The target is D-aminoacyl-tRNA deacylase from Thermobifida fusca.

Target sequence: MRAVVQRVSHASVTVDGKVVGAIDEPGLLALVGVTHTDGPAEAAKLARKLWTLRILEDEKSCSDVGAPLLVVSQFTLYGDARKGRRPTWHAAAPGPVAEPLVDQVVEELRALGARVETGVFGARMSVALTNEGPFTVLLEV

Starting binder sequence: SEYDKALDDVELAIVLFAARALDLFEAEPGKIVEATLTVKTDEGTYTLKVTSREYEEAWDMIDAFLAENGIDENTNVKEIEVRSEVIGHQ

Modelled complex:
Amino acid sequence: MRAVVQRVSHASVTVDGKVVGAIDEPGLLALVGVTHTDGPAEAAKLARKLWTLRILEDEKSCSDVGAPLLVVSQFTLYGDARKGRRPTWHAAAPGPVAEPLVDQVVEELRALGARVETGVFGARMSVALTNEGPFTVLLEV
Amino acid sequence: SEYDKALDDVELAIVLFAARALDLFEAEPGKIVEATLTVKTDEGTYTLKVTSREYEEAWDMIDAFLAENGIDENTNVKEIEVRSEVIGHQ
């Protein structure tokens, strides 16, 4: 399981011209991808890593300051990008496998006390973010 | 370390755009989907449009877009937006 995590001051997901998830304060946008070998253990581990990741202001985590997360599924995070920027998606889990595991990441985060906003899995989502400094990181579990 | 890799702002924009565009193209069979990347930097605002008809060219279009606008690993990206719409049927 992978996440590309960006520190943001704002992020939103829109479906059919309607905002379905947003954070309007400093927090994290997490783009989550699932591979064929992922299970509940990977989802639980990723949730804990996201919650405790210290990339907010003053090296704080979401757990330190109660900052929100926007979690969005990204099928193509398991692209095999060799040199260049052309991933292949063959390592990505199919939707029926991926959706329950992304839902588990959200549920695990909420059980830890996180404020979690989401997109709609499999929907035609538009994503917007305001970058809050140079902190974009990859997590892999 | 708490994370496995750091990405620059351009890598973020590319990952977000590619991930959204590819997911949209796969989720909408039989439709023509347009994905629009908007990137705001310290130097200006730049927009790229790619459709599902251009899937095989999309990476070359991204590379040309970056080169034409002088966007590289040293560019500070302030805002990123990826929008999508269905613009037709196959």

All structures and binding changes described here come from a model's predictions of the interface, not from measurements.

The first mutant changes binder Leu12 to Ser, Glu56 to Asp and Arg83 to Tyr, and predicted affinity decreases sharply. In the starting design, Leu12 on the first helix rests against target Gln6 and Thr136, Glu56 grazes target Arg86, and Arg83 meets target Ser126. The mutant cannot be placed reliably. Losing leucine's nonpolar bulk is a plausible cause, though not an isolated one.

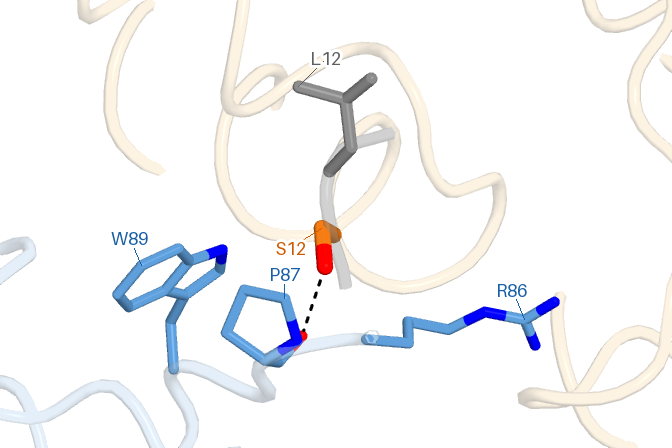
Leu12 to Ser, with the old binder overlaid on the new pose: old side chain gray, new one orange, and target Arg86, Pro87 and Trp89 blue. Only one of the repeated predictions is pictured each time, with dashes for its possible hydrogen bonds; the text follows the consensus of the predictions, so the two can differ.

Changing binder Glu28 to Trp and Glu79 to Ser has a negative predicted effect. Loop residue 28 trades a salt bridge with target Arg124 for packing there and on Ala123, plus a hydrogen bond to the Gly122 backbone. Strand residue 79 loses its contact with target Thr130. The indole's contacts apparently do not repay these losses.

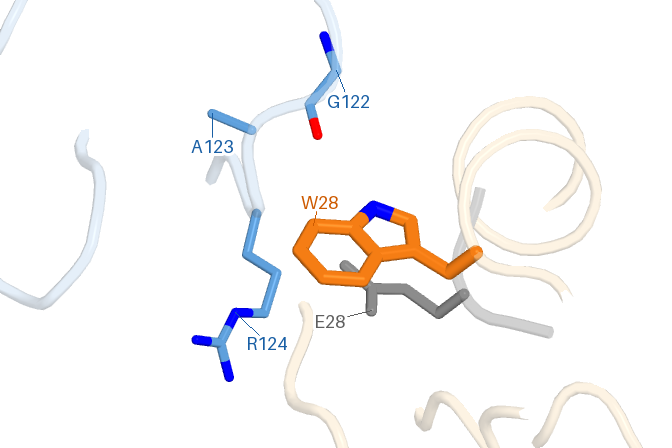
Glu28 to Trp beside target Gly122, Ala123 and Arg124.

With binder Ala6 to Glu, Phe25 to Leu and Arg83 to Ser, predicted affinity increases. The contacts do not explain why: position 6 still grazes target Thr136 and Val137, position 25 has no stable partner, and position 83 still meets target Ser126. All three substitutions are carried forward.

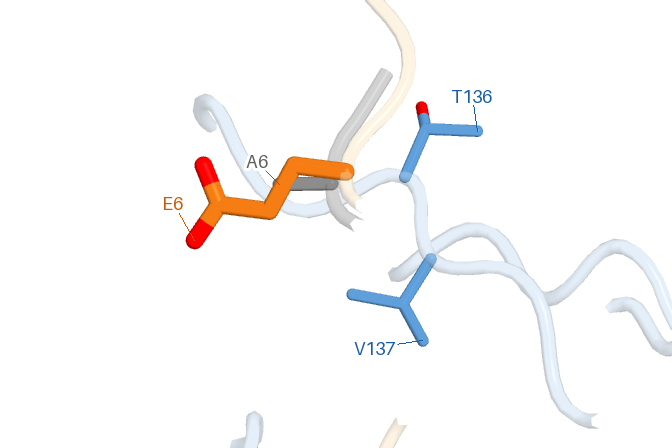
Ala6 to Glu beside target Thr136 and Val137.

On this background, binder Glu6 to Phe and Ala19 to Thr have a strongly negative predicted effect. No reliable binding arrangement emerges. Ala19 lies on the first helix near target Gln74, where a β-branched threonine may fit poorly or strain the helix, although Phe6 could also be responsible.

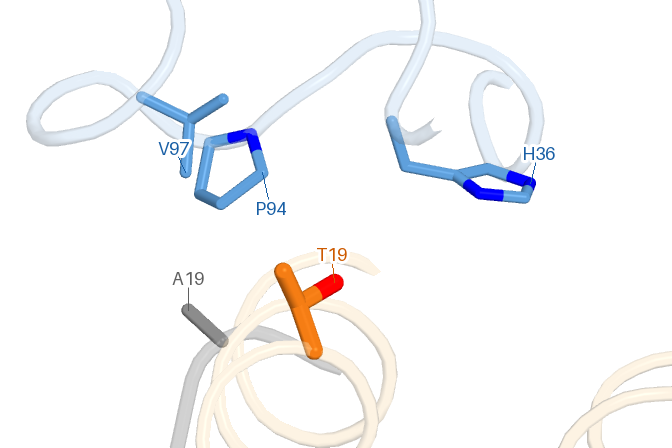
Ala19 to Thr, with the old binder overlaid on the new pose, and target His36, Pro94 and Val97.

Substituting binder Asp9 to Asn and Gly88 to Ala leaves predicted affinity about the same. The helical Asp9 hydrogen-bonds to target Asn131, whereas the neutral amide only brushes it and Pro134, suggesting that this bond is dispensable. Position 88 has no persistent contact in either form. Neither change is kept.

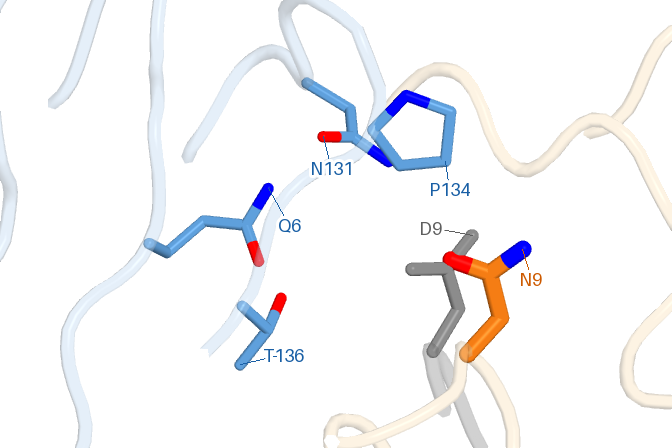
Asp9 to Asn among target Gln6, Asn131, Pro134 and Thr136.

Binder Asp4 to Val with Glu11 to Ala produces a large decrease in predicted affinity. Asp4, in the first strand, hydrogen-bonds to the backbones of target Leu138 and Glu140. Valine instead leans on target Leu139, and the binder shifts. Since position 11 has no steady partner, disturbed strand pairing is the likelier cause.

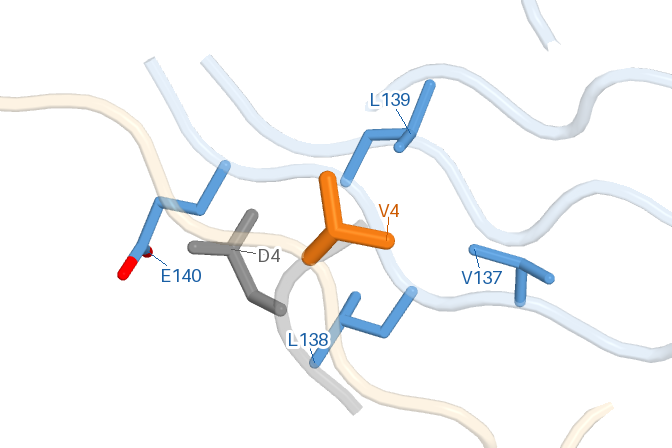
Asp4 to Val along target Val137, Leu138, Leu139 and Glu140.

Binder Lys5 to Glu with Val82 to Ala produces a large increase in predicted affinity. Both strand positions keep their backbone hydrogen bonds, to target Leu138 and Val127 respectively, and binder Arg20 regains contact with target Met125. An acid may suit this arginine-rich target better, or alanine may ease crowding, but the contacts settle neither idea. Both join the best design so far.

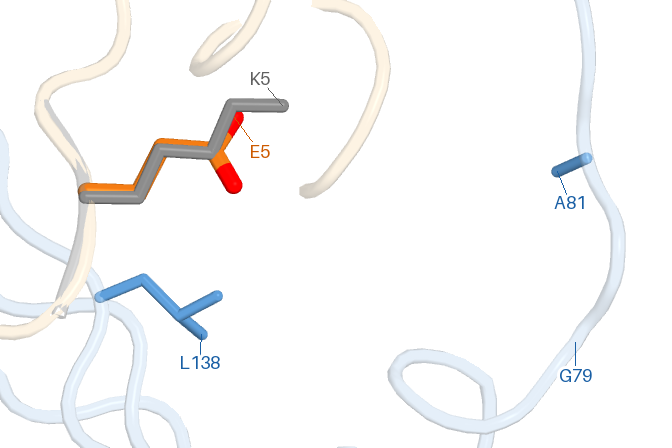
Lys5 to Glu with target Gly79, Ala81 and Leu138.

The predicted effect of binder Ile14 to Glu and Leu22 to Tyr is neutral. On the first helix, Leu22 lies against target Phe75, Thr76 and Trp89. Tyrosine retains both aromatic partners, so a ring seems an adequate replacement, while position 14 forms no lasting contact. The pair is not retained.

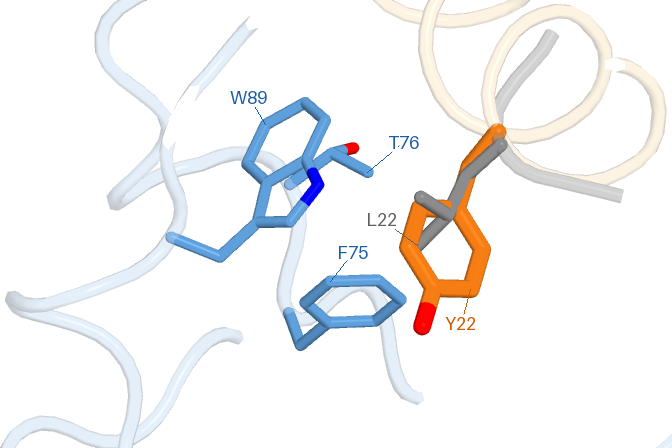
Leu22 to Tyr beside target Phe75, Thr76 and Trp89.

Pairing binder Ala19 to Glu with Leu22 to Tyr also barely moves predicted affinity. Alanine only skims target Gln74 and Thr76, while glutamate hydrogen-bonds to the Phe75 and Thr76 backbones and the Thr76 side chain. Tyr22 keeps leucine's partners. The extra bonds bring no evident net benefit, and the best design so far stands.

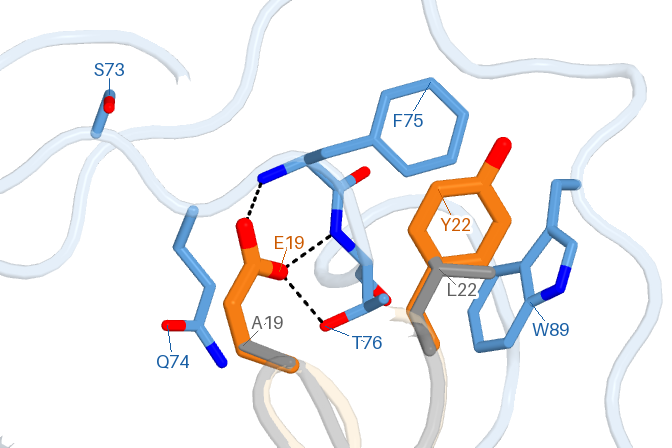
Leu22 to Tyr and Ala19 to Glu with target Gln74, Phe75, Thr76 and Trp89.

Predicted affinity decreases when binder Glu5 changes to Arg and Glu6 to Val. Both strand residues keep their contacts, with target Leu138 and with Thr136 and Val137 respectively, but binder Leu22 loses target Phe75 and Thr76. Together with the earlier lysine, this suggests that positive charge is unfavorable at position 5, though neither comparison isolates it.

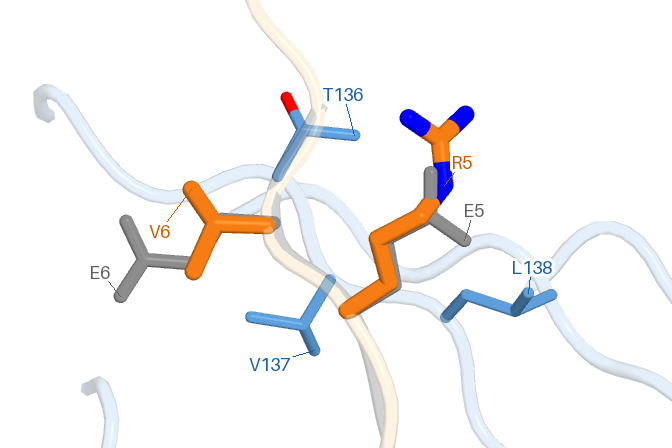
Glu5 to Arg and Glu6 to Val along target Thr136, Val137 and Leu138.

For binder Trp59 to Glu and Ile80 to Trp, the predicted effect is strongly negative. Trp59 on the second helix had covered target Arg85 and Pro87, while Ile80 paired with and packed against target Leu129. The mutant has no dependable placement, perhaps because it removes a broad aromatic surface while crowding a paired strand.

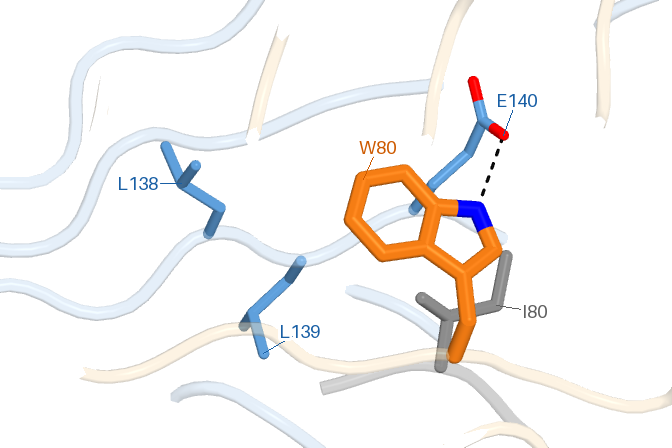
Ile80 to Trp, with the old binder overlaid on the new pose, and target Leu138, Leu139 and Glu140.

Changing binder Glu5 to Leu, Leu7 to Ile and Asp23 to Tyr greatly decreases predicted affinity. Beforehand, Glu5 pairs with target Leu138, Leu7 sits against target Val4 and Thr136, and Asp23 touches target Arg124. The new complex is too uncertain to interpret, but removing two acids or altering the branching at position 7 could each matter.

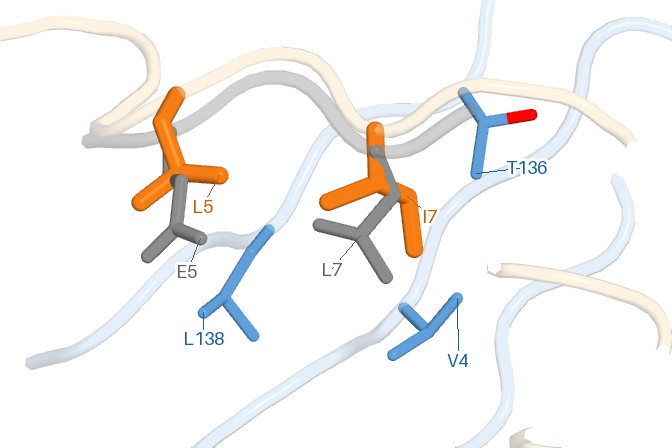
Leu7 to Ile and Glu5 to Leu with target Val4, Thr136 and Leu138.

The mutant with binder Asp23 to Glu and Ser83 to Gln shows a steep decrease in predicted affinity. Locally, the longer side chains add a salt bridge to target Arg124 and a hydrogen bond to target Ser126. Elsewhere, binder Val15, Leu22 and Glu56 lose interactions with target Gln74, Phe75 and Arg86, respectively, so the new bonds may come at the expense of the wider fit.

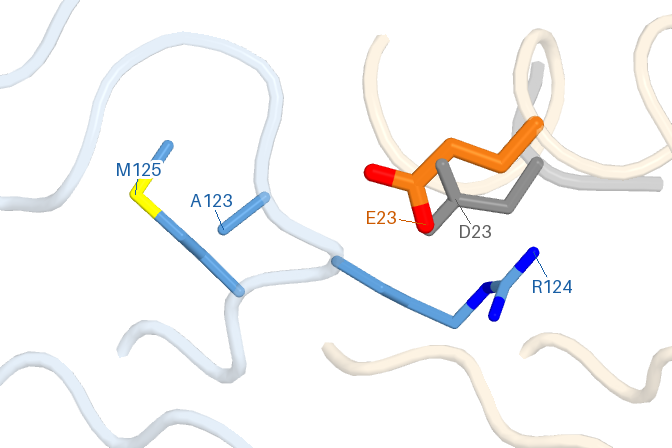
Asp23 to Glu beside target Ala123, Arg124 and Met125.

Together, binder Glu2 to Trp, Leu12 to Tyr and Ala82 to His have a large negative predicted effect. The binder's position becomes uncertain. Tryptophan cannot reproduce the salt bridge from Glu2 to target Arg54, and rings may be too bulky where Leu12 meets target Gln6 and Thr136 or where Ala82 pairs with target Val127.

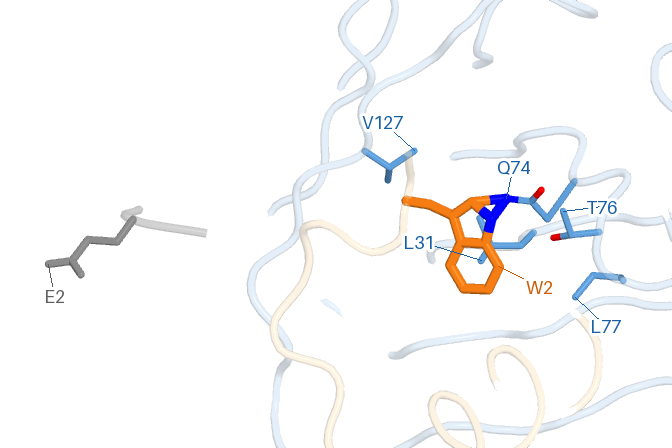
Glu2 to Trp, with the old binder overlaid on the new pose, and target Leu31, Gln74, Thr76, Leu77 and Val127.

Predicted affinity falls steeply with binder Asp63 to Asn and Ser84 to Lys. Asp63 on the second helix had touched target Lys83, and Ser84 had grazed target Arg124 and Ser126. No trustworthy arrangement results, possibly because both changes make the binder more positive next to basic target residues.

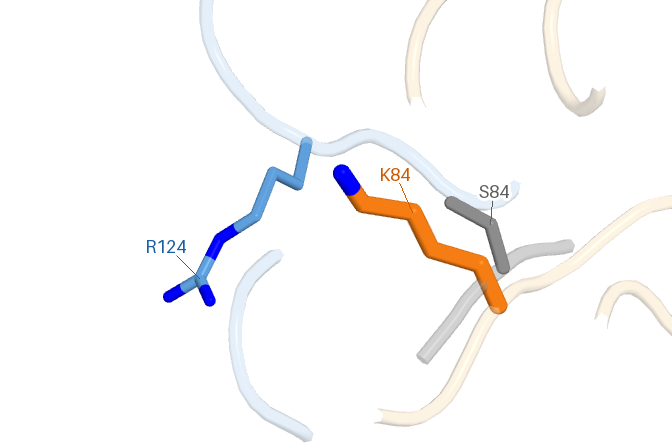
Ser84 to Lys with target Arg124.

Combining binder Glu6 to Val, Glu56 to Asp and Trp59 to Phe gives a negative predicted effect. Position 6 stays peripheral, and Asp56 preserves the salt bridge to target Arg86. The smaller ring at 59 keeps target Pro87 but exchanges Arg85 for Ala81, while binder Glu2 loses its bond to the target Arg54 backbone. Either difference might contribute.

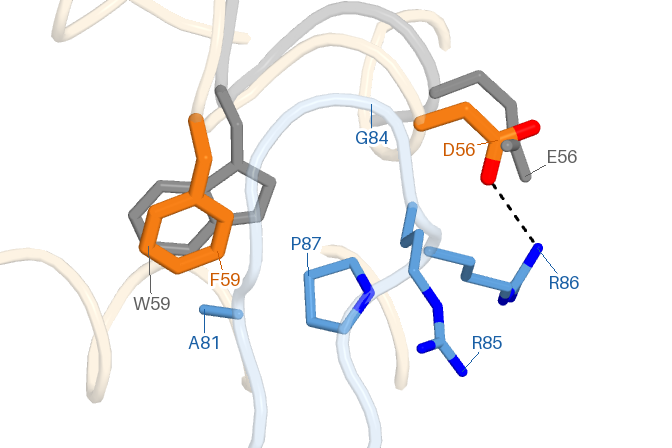
Trp59 to Phe and Glu56 to Asp with target Ala81, Arg85, Arg86 and Pro87.

Combining binder Ala19 to Glu and Ile62 to Phe gives a slightly positive predicted effect. Glutamate again reaches the target Phe75 and Thr76 backbones and the Thr76 hydroxyl, accepting hydrogen bonds that alanine cannot. Position 62 has no steady target contact before or after. Because Glu19 was neutral alongside Tyr22, it cannot take sole credit. Both substitutions are carried forward.

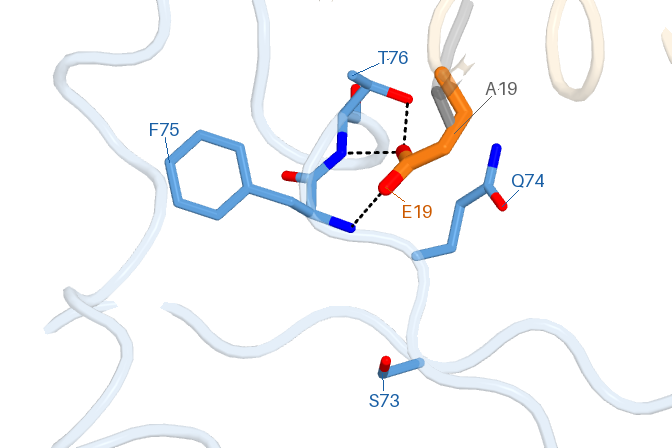
Ala19 to Glu beside target Ser73, Gln74, Phe75 and Thr76.

With binder Glu2 to Tyr and Asp60 to Trp, predicted affinity decreases greatly. The complex is not reliably defined. Asp60 had no stable partner, whereas Glu2 engaged both the backbone and the charge of target Arg54. This second aromatic replacement again suggests that the acid matters, although neither was tested alone.

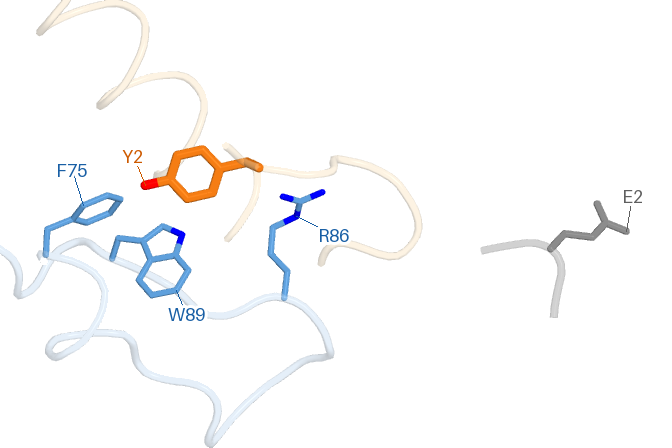
Glu2 to Tyr, with the old binder overlaid on the new pose, and target Phe75, Arg86 and Trp89.

Binder Asp9 to Asn with Leu22 to Tyr leaves predicted affinity essentially unchanged. Asn9 again gives up the hydrogen bond to target Asn131, while Tyr22 keeps target Phe75 and Thr76 and adds Trp89. Both replacements appear tolerated, but neither is adopted.

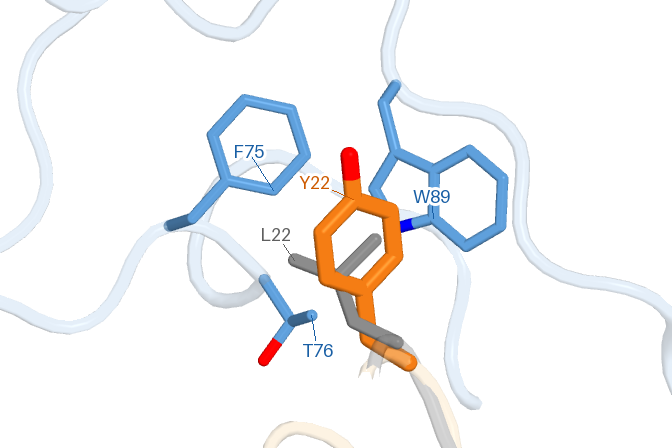
Leu22 to Tyr with target Phe75, Thr76 and Trp89.

The best design overall carries Lys5 to Glu, Ala6 to Glu, Ala19 to Glu, Phe25 to Leu, Ile62 to Phe, Val82 to Ala and Arg83 to Ser. Its interface is confidently modelled, and its predicted affinity is far above that of the start.

Final binder sequence: SEYDEELDDVELAIVLFAERALDLLEAEPGKIVEATLTVKTDEGTYTLKVTSREYEEAWDMFDAFLAENGIDENTNVKEIEASSEVIGHQ

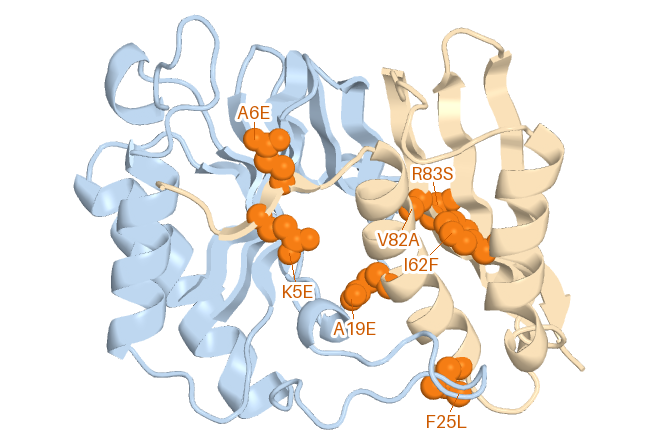
The final complex, with the target pale blue, the binder pale orange and side chains that differ from the start as orange spheres.

The predictions favor a binder that pairs with two target strands: binder positions 4, 5 and 7 along target Thr136 to Glu140, and positions 78, 80 and 82 along target Val127 to Asn131. Aliphatic side chains at binder Leu7, Leu12, Leu16 and Ile80 supply packing, and leucine or tyrosine at 22 covers target Phe75. Acids are favored at binder 2 and 56, facing target Arg54 and Arg86, and at 4 and 5. Glutamate at 19 can bond to target Thr76, with at most a modest predicted gain, and small residues are preferred at 82 and 83.

The predictions disfavor added positive charge at binder 5 or 84, rings at 2, 12, 80 or 82, serine at 12, and replacement of Trp59. They also give no assurance that an extra hydrogen bond or salt bridge helps when other contacts are lost. Since every mutant combines substitutions, these preferences remain inferences about individual positions.